The nanobody described here covers a stretch of β-sheet on the cyanobacterial small ribosomal subunit protein bS6, along with a neighbouring helix and loop. This surface mixes hydrophobic side chains with charged ones, chiefly arginines.

Target sequence: MIQSYETMYILRPDLAEERVGNQILKYRELLESYGATAMEIQNRGKRRLAYPIQKFQDGIYVQMNFDVTGEAIAPMERAMRLSEEVMRFMTLLSPRPKESAPVEA

Starting nanobody: QVQLVESGGGMVQPGGSLRLSCAASGFTFSGSYMSWVRRAPGKGPEWVSDITALGGGTYYADSVKGRFTISRDNAKNTLYLQMNSLKPEDTALYYCVKRDGLLPDDGASWGQGTQVTVSS

In silico complex, binder last:
């Protein structure tokens, strides 16, 4: 059963731009290998953490919205858990399908 | 309405063990990111542990790593904290926390806490 998900993950703030891009590509490709569609990825940038993690006060927040079978979630989260670059992750079911794209900025 | 009810606290000697439970209701527990947070006497809140909705991601503060284990039973809507090798500095009011997101401005729901006291 295909459902809409949102995953937010937090990368270490000391990563070079290239390493951030490599992490984003890694999880995008993993989800696509499980047939994910409607991928929207937002690098929300460096932001203050709710509490310090590994003594960092900030983290790089990346938001992904995607449609996929639920069997893809556990493998994606395992990859994030094993990553040295990902400090936290959270996956939620989307309350509804993504709305029509608004006018691009 | 989100309800979180902690239990399992008590008085224990150093080196002892306790298992805290948090009974959850009023929301979809199996889809929720959960935390344990503690407040020691005269101190502000201290993050202890996180668990992802599916239980695949678990995280611990350095002060408890190797001694505490967070877990969840999504069929029973219950969050757990197994505390081993307890130390006097673990004395605190322990809260079960439901987080609505990872951003600092995202909301959270807190239980009333369960007291853990570690003393000779």
């Amino acid at each position: 059963m295909i459902q809409s998900y949102e995953t937010m993950y937090i990368l270490r703030p000391d990563l070079a731009e290239e390493r951030v891009g490599n992490q984003i590509l890694k999880y995008r490709e993993l989800l696509e290998s499980y047939g994910a569609t409607a991928m929207e990825i937002q690098n929300r940038g460096k932001r203050r953490l709710a509490y310090p993690i590994q003594k960092f006060q900030d983290g790089i927040y990346v938001q992904m919205n995607f449609d996929v079978t639920g069997e893809a979630i556990a493998p994606m989260e395992r990859a994030m858990r094993l990553s040295e670059e990902v400090m936290r992750f959270m996956t939620l079911l989307s309350p509804r399908p993504k709305e029509s794209a608004p006018v691009e900025a | 309405q989100v309800q979180l009810v902690e239990s399992g606290g008590g008085m224990v000697q150093p080196g002892g063990s306790l298992r805290l439970s948090c009974a959850a209701s009023g929301f979809t527990f199996s889809g929720s990111y959960m935390s344990w947070v503690r407040r020691a006497p005269g101190k502000g809140p201290e993050w202890v542990s996180d668990i992802t909705a599916l239980g695949g991601g678990t995280y611990y503060a350095d002060s408890v790593k190797g001694r505490f284990t967070i877990s969840r039973d999504n069929a029973k809507n219950t969050l757990y904290l197994q505390m081993n090798s307890l130390k006097p500095e673990d004395t605190a009011l322990y809260y079960c926390v439901k987080r609505d997101g990872l951003l600092p401005d995202d909301g959270a729901s807190w239980g009333q806490g369960t007291q853990v006291t570690v003393s000779s």

All structures and binding effects below are computed predictions, not experimental findings. Residues are numbered sequentially along each chain, not by an antibody scheme, and belong to the nanobody unless assigned to the target. Each trial is compared with the working design, the best sequence so far.

## Trial 1: Gly101

With aspartate in place of Gly101 in CDR3, the nanobody is predicted to bind worse. Glycine only grazes target Met90, and the variant cannot be placed reliably on the target. A charged side chain may be unwelcome beside that methionine.

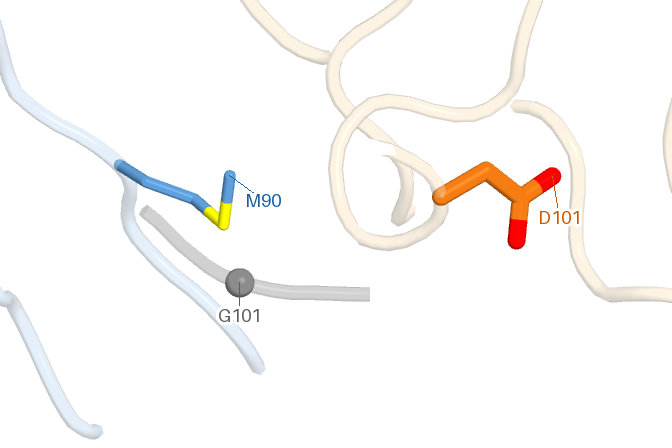
Aspartate in place of Gly101, overlaid on the earlier pose near target Met90, with the old residue gray, the new orange and the target's blue. Only one of the repeated predictions is pictured each time, with dashes for its possible hydrogen bonds; the discussion ignores those that don't recur across predictions.

## Trial 2: Asp50

Methionine in place of Asp50 in CDR2 reduces predicted binding. Aspartate makes a hydrogen bond to target Tyr51 and a salt bridge with target Arg88. The variant's pose is uncertain, but methionine lacks the carboxylate behind both interactions.

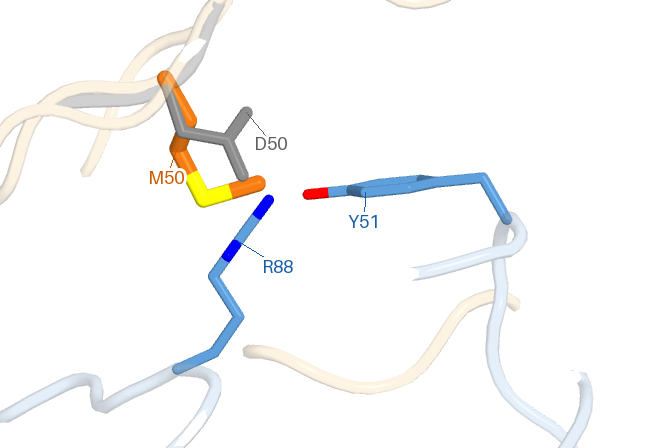
Methionine in place of Asp50, overlaid on the earlier pose beside target Tyr51 and Arg88.

## Trial 3: Asp50

With tyrosine in place of Asp50, modelled binding goes down. No dependable pose emerges. Tyrosine can form hydrogen bonds but, like methionine, is neutral, suggesting that the charge opposite target Arg88 matters.

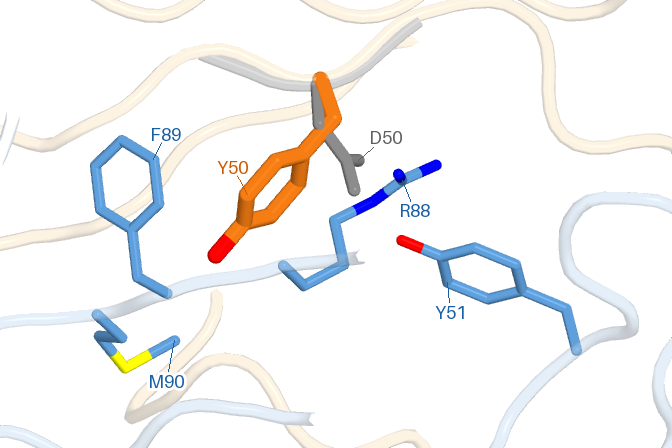
Tyrosine in place of Asp50, overlaid on the earlier pose near target Tyr51, Arg88, Phe89 and Met90.

## Trial 4: Leu102

The variant with isoleucine in place of Leu102 is expected to bind worse. This CDR3 leucine nestles among target Met8, Ile10, Arg88, Phe89 and Met90, while its backbone hydrogen-bonds to target Tyr61. Isoleucine's contacts are unresolved, but since it is similarly hydrophobic and differently branched, the site probably selects for shape.

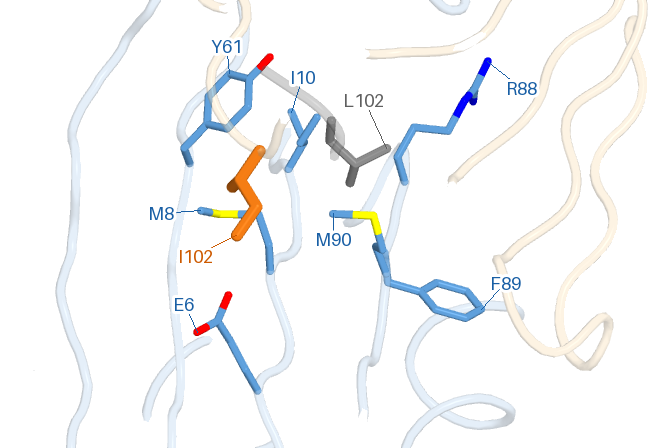
Isoleucine in place of Leu102, among target Met8, Ile10, Tyr61 and Met90.

## Trial 5: Arg99 and Leu103

Tyrosine in place of Arg99, together with phenylalanine in place of Leu103, reduces computed binding. In the working design's CDR3, Arg99 brushes target Tyr51 and Met90, and Leu103 rests against target Tyr61. The variant has no trustworthy pose, and neither mutation can be blamed alone.

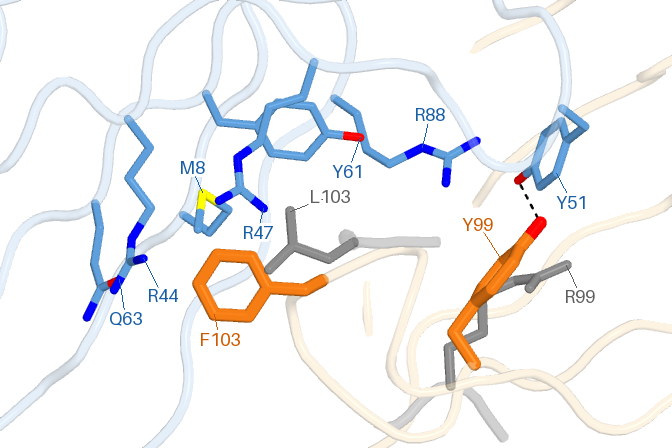
Tyrosine in place of Arg99 and phenylalanine in place of Leu103, with target Tyr51, Tyr61 and Arg88.

## Trial 6: Leu102 and Leu103

With aspartate in place of Leu102 and histidine in place of Leu103, predicted binding falls. The new contacts are uncertain. Both leucines provide nonpolar packing, and burying a carboxylate near target Met8 and Ile10 would plausibly be costly, though histidine may also contribute.

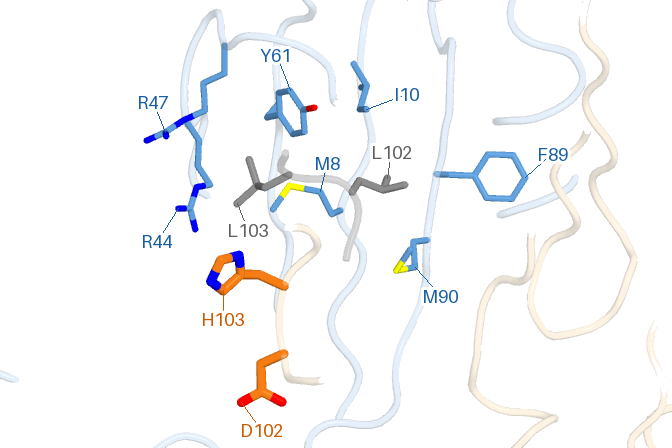
Aspartate in place of Leu102 and histidine in place of Leu103, overlaid on the earlier pose near target Met8, Ile10 and Tyr61.

## Trial 7: Gly55 and Leu103

With serine in place of Gly55 and glycine in place of Leu103, the nanobody is predicted to bind far better. Gly55, in CDR2, has no stable contact, whereas serine lies against target Glu77 on the helix and hydrogen-bonds to it, as suits a hydroxyl beside a carboxylate. Gly103 gives up leucine's packing and only skims target Ala50 and Tyr61.

Elsewhere, Leu54 gains contact with target Tyr5 and Thr91, while backbone hydrogen bonds from Gly56 to target Arg81 and from Leu102 to target Tyr61 disappear. The loops appear to resettle, and the credit cannot be divided. Both mutations enter the working design.

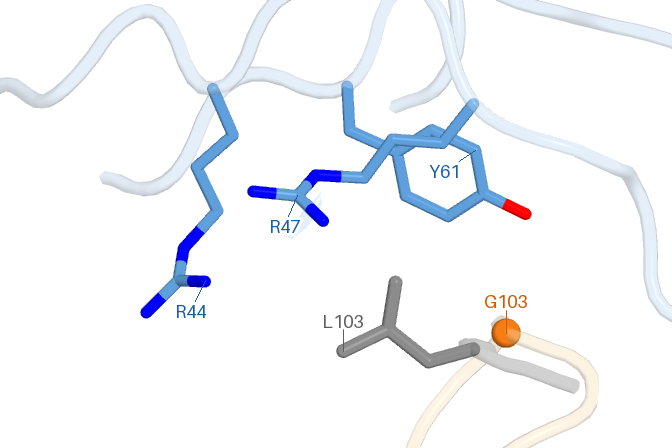
Glycine in place of Leu103, with target Arg44, Arg47 and Tyr61.

## Trial 8: Gly31 and Gly57

Leucine in place of Gly31 in CDR1, with arginine in place of Gly57 in CDR2, greatly reduces modelled binding. The glycines lightly touch target Leu92 and Arg81, respectively. The variant's placement is unclear, but crowding or repulsion between arginines could be responsible.

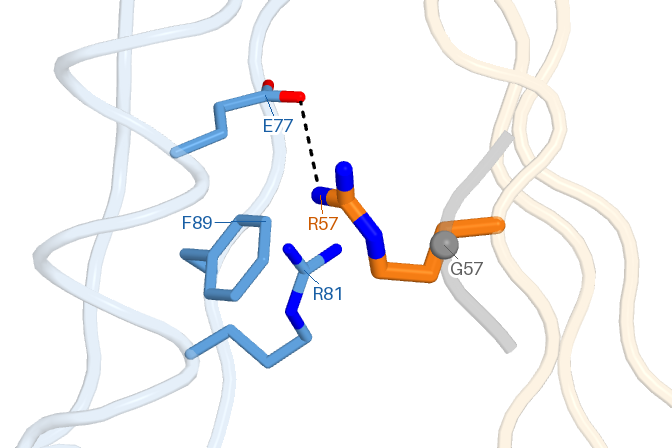
Arginine in place of Gly57, with target Glu77, Arg81 and Phe89.

## Trial 9: Leu54

With tyrosine in place of Leu54 in CDR2, computed binding goes up. Leucine contacts target Tyr5, Ile73 and Thr91, and tyrosine keeps only the latter two, so the contacts do not explain the gain. A flat ring may cover this patch better. The working design takes on Tyr54.

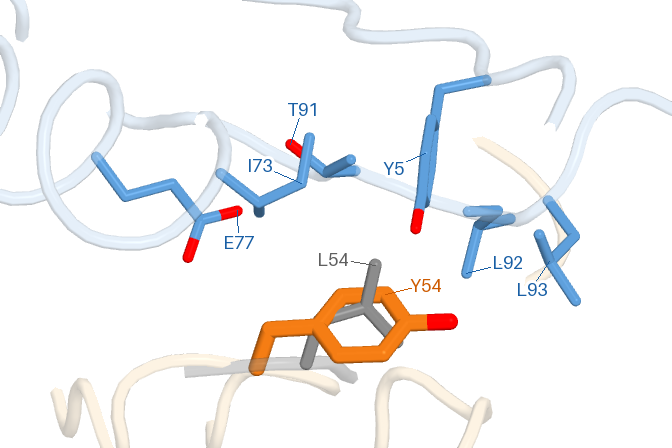
Tyrosine in place of Leu54, with target Tyr5, Ile73 and Thr91.

## Trial 10: Arg99

The variant with tryptophan in place of Arg99 is expected to bind far worse. Arginine makes only glancing contact with target Ala50, Tyr51, Met90 and Leu92, which hardly explains so large a loss. No reliable pose is found; perhaps the rigid ring disturbs CDR3.

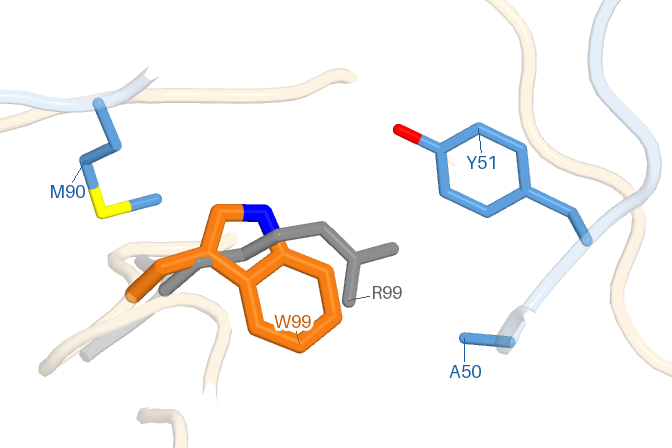
Tryptophan in place of Arg99, with target Ala50, Tyr51 and Met90.

## Trial 11: Gly101 and Gly103

Phenylalanine in place of Gly101, with leucine in place of Gly103, sharply reduces predicted binding. Gly101 just reaches target Met90, and Gly103 just reaches target Ala50 and Tyr61. The new contacts are unknown, but together with trials 1 and 7, this suggests that CDR3 benefits from small, flexible residues around Leu102.

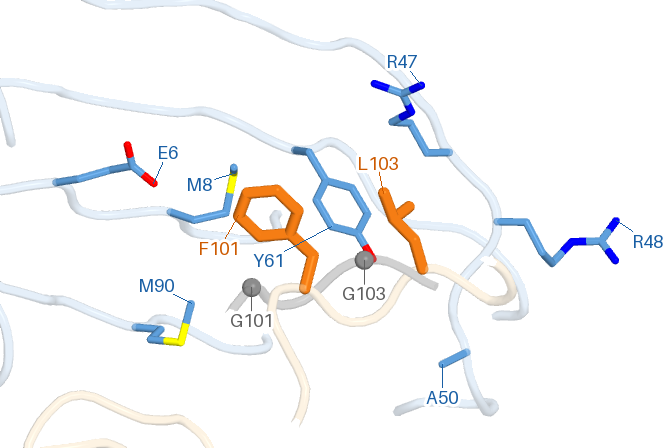
Phenylalanine in place of Gly101 and leucine in place of Gly103, with target Ala50, Tyr61 and Met90.

## Trial 12: Tyr54 and Tyr59

With arginine in place of Tyr54 and aspartate in place of Tyr59, modelled binding drops steeply. Tyr54 lies against target Ile73 and Thr91, and Tyr59, also in CDR2, against target Arg88. The variant cannot be positioned with confidence, and losing either ring's packing could be the cause.

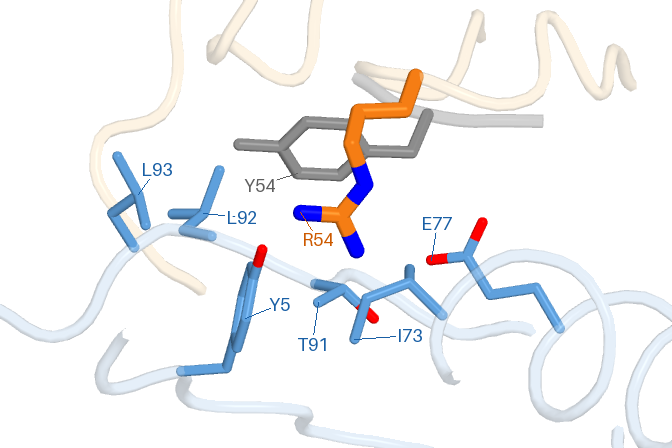
Arginine in place of Tyr54, overlaid on the earlier pose near target Tyr5, Ile73 and Thr91.

## Trial 13: Tyr33 and Tyr59

With valine in place of Tyr33 and glutamine in place of Tyr59, the nanobody is predicted to bind far worse. Tyr33, in CDR1, covers target Met90, while Tyr59 meets target Arg88. Both rings are removed and the pose becomes doubtful, leaving their separate roles open.

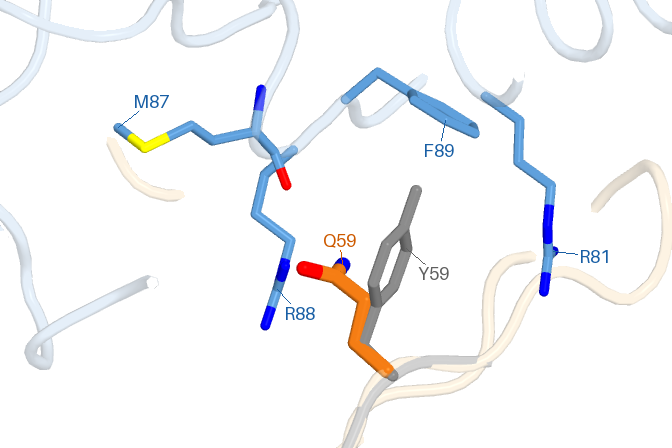
Glutamine in place of Tyr59, overlaid on the earlier pose near target Arg81, Arg88 and Phe89.

## Trial 14: Gly57 and Tyr59

Alanine in place of Gly57, with tryptophan in place of Tyr59, improves computed binding. Where glycine merely grazes target Arg81, alanine sits against target Phe89. Tryptophan keeps the contact with target Arg88 and extends to target Arg81 and Phe89; its broad, electron-rich ring generally suits arginine neighbours. Ser55 also gains a backbone hydrogen bond to target Glu77. Either mutation may drive the gain, and both are carried forward.

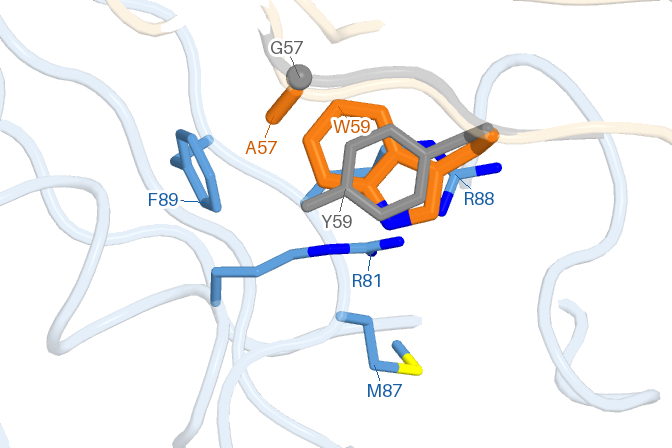
Alanine in place of Gly57 and tryptophan in place of Tyr59, with target Arg81, Arg88 and Phe89.

## Trial 15: Trp59

With asparagine in place of Trp59, predicted binding goes down. Asparagine hydrogen-bonds to target Arg81 and Arg88 and still rests against the latter, but loses the packing with target Arg81 and Phe89. Broad coverage seems to be worth more here than those hydrogen bonds.

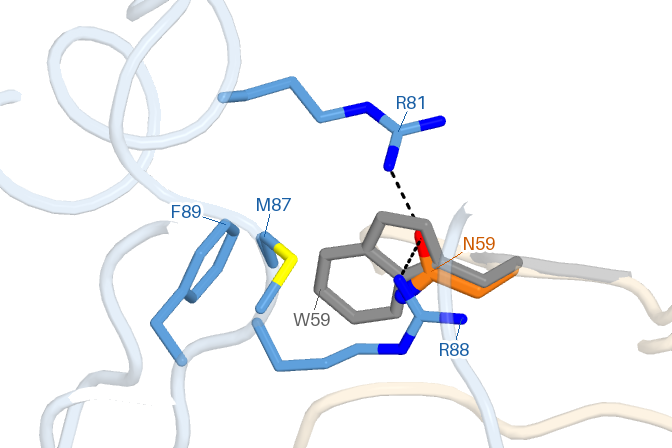
Asparagine in place of Trp59, with target Arg81, Arg88 and Phe89.

## Trial 16: Tyr54

The variant with phenylalanine in place of Tyr54 is expected to bind about equally well. In the current working design, tyrosine contacts target Tyr5, Ile73 and Thr91; phenylalanine keeps these and adds target Leu92. The hydroxyl appears dispensable, but Tyr54 stays.

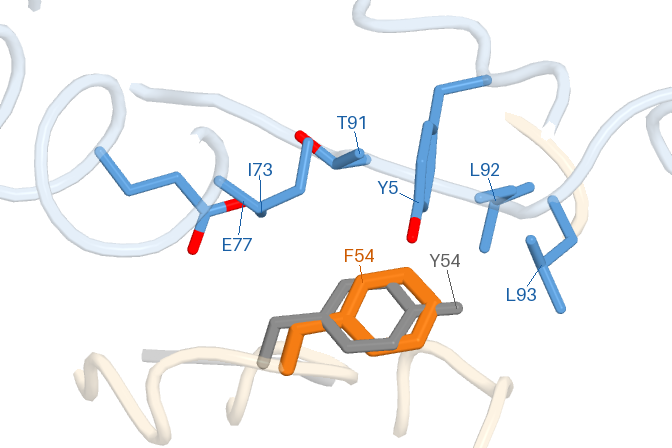
Phenylalanine in place of Tyr54, with target Tyr5, Ile73, Thr91 and Leu92.

## Trial 17: Tyr33

Valine in place of Tyr33, this time alone, greatly reduces modelled binding. Valine retains contact with target Met90 and adds target Leu92, and Arg99 also settles against that methionine. However, Asp50 loses its salt bridge with target Arg88, and Thr58 its backbone hydrogen bond to target Arg81. The tyrosine ring may therefore hold the wider interface in register.

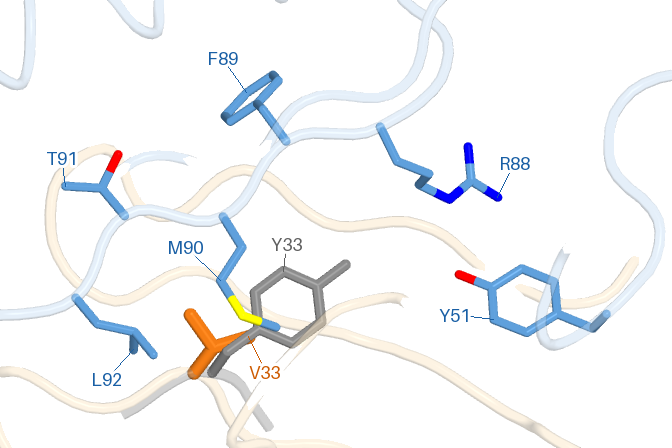
Valine in place of Tyr33, with target Arg88, Met90 and Leu92.

## The resulting design

The best design carries Tyr54, Ser55, Ala57, Trp59 and Gly103. It is predicted to bind far better than the starting nanobody, with a confidently modelled interface.

Final sequence: QVQLVESGGGMVQPGGSLRLSCAASGFTFSGSYMSWVRRAPGKGPEWVSDITAYSGATWYADSVKGRFTISRDNAKNTLYLQMNSLKPEDTALYYCVKRDGLGPDDGASWGQGTQVTVSS

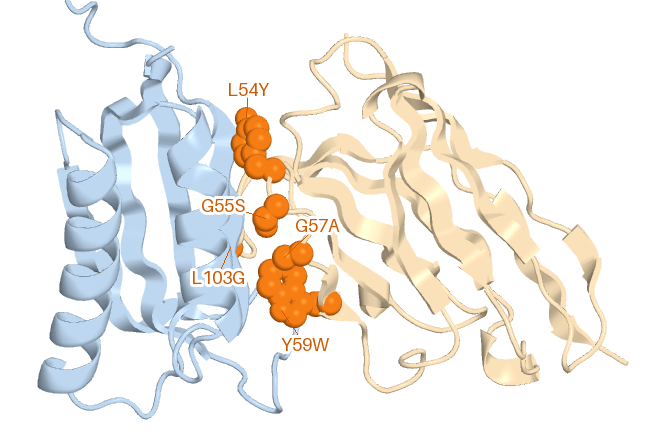
The final complex, with the target pale blue, the nanobody pale orange and the side chains that differ from the start as orange spheres.

On this surface, the predictions favor hydrophobic packing across the sheet: leucine at position 102 against target Met8, Ile10 and Met90, tyrosine at 33 over target Met90, and an aromatic ring at 54 by target Ile73 and Thr91. They also favor tryptophan at 59, paired with alanine at 57, around target Arg81, Arg88 and Phe89. Polar anchoring comes from aspartate at 50, facing target Tyr51 and Arg88, and serine at 55, facing target Glu77. Framework Trp47 and CDR3 Pro104 add packing, though neither is varied.

The predictions argue against removing the charge at 50, changing the branching at 102, putting aromatic rings at 99, replacing the glycines at 101 and 103 with larger residues, or trading the interface's rings for small or polar side chains.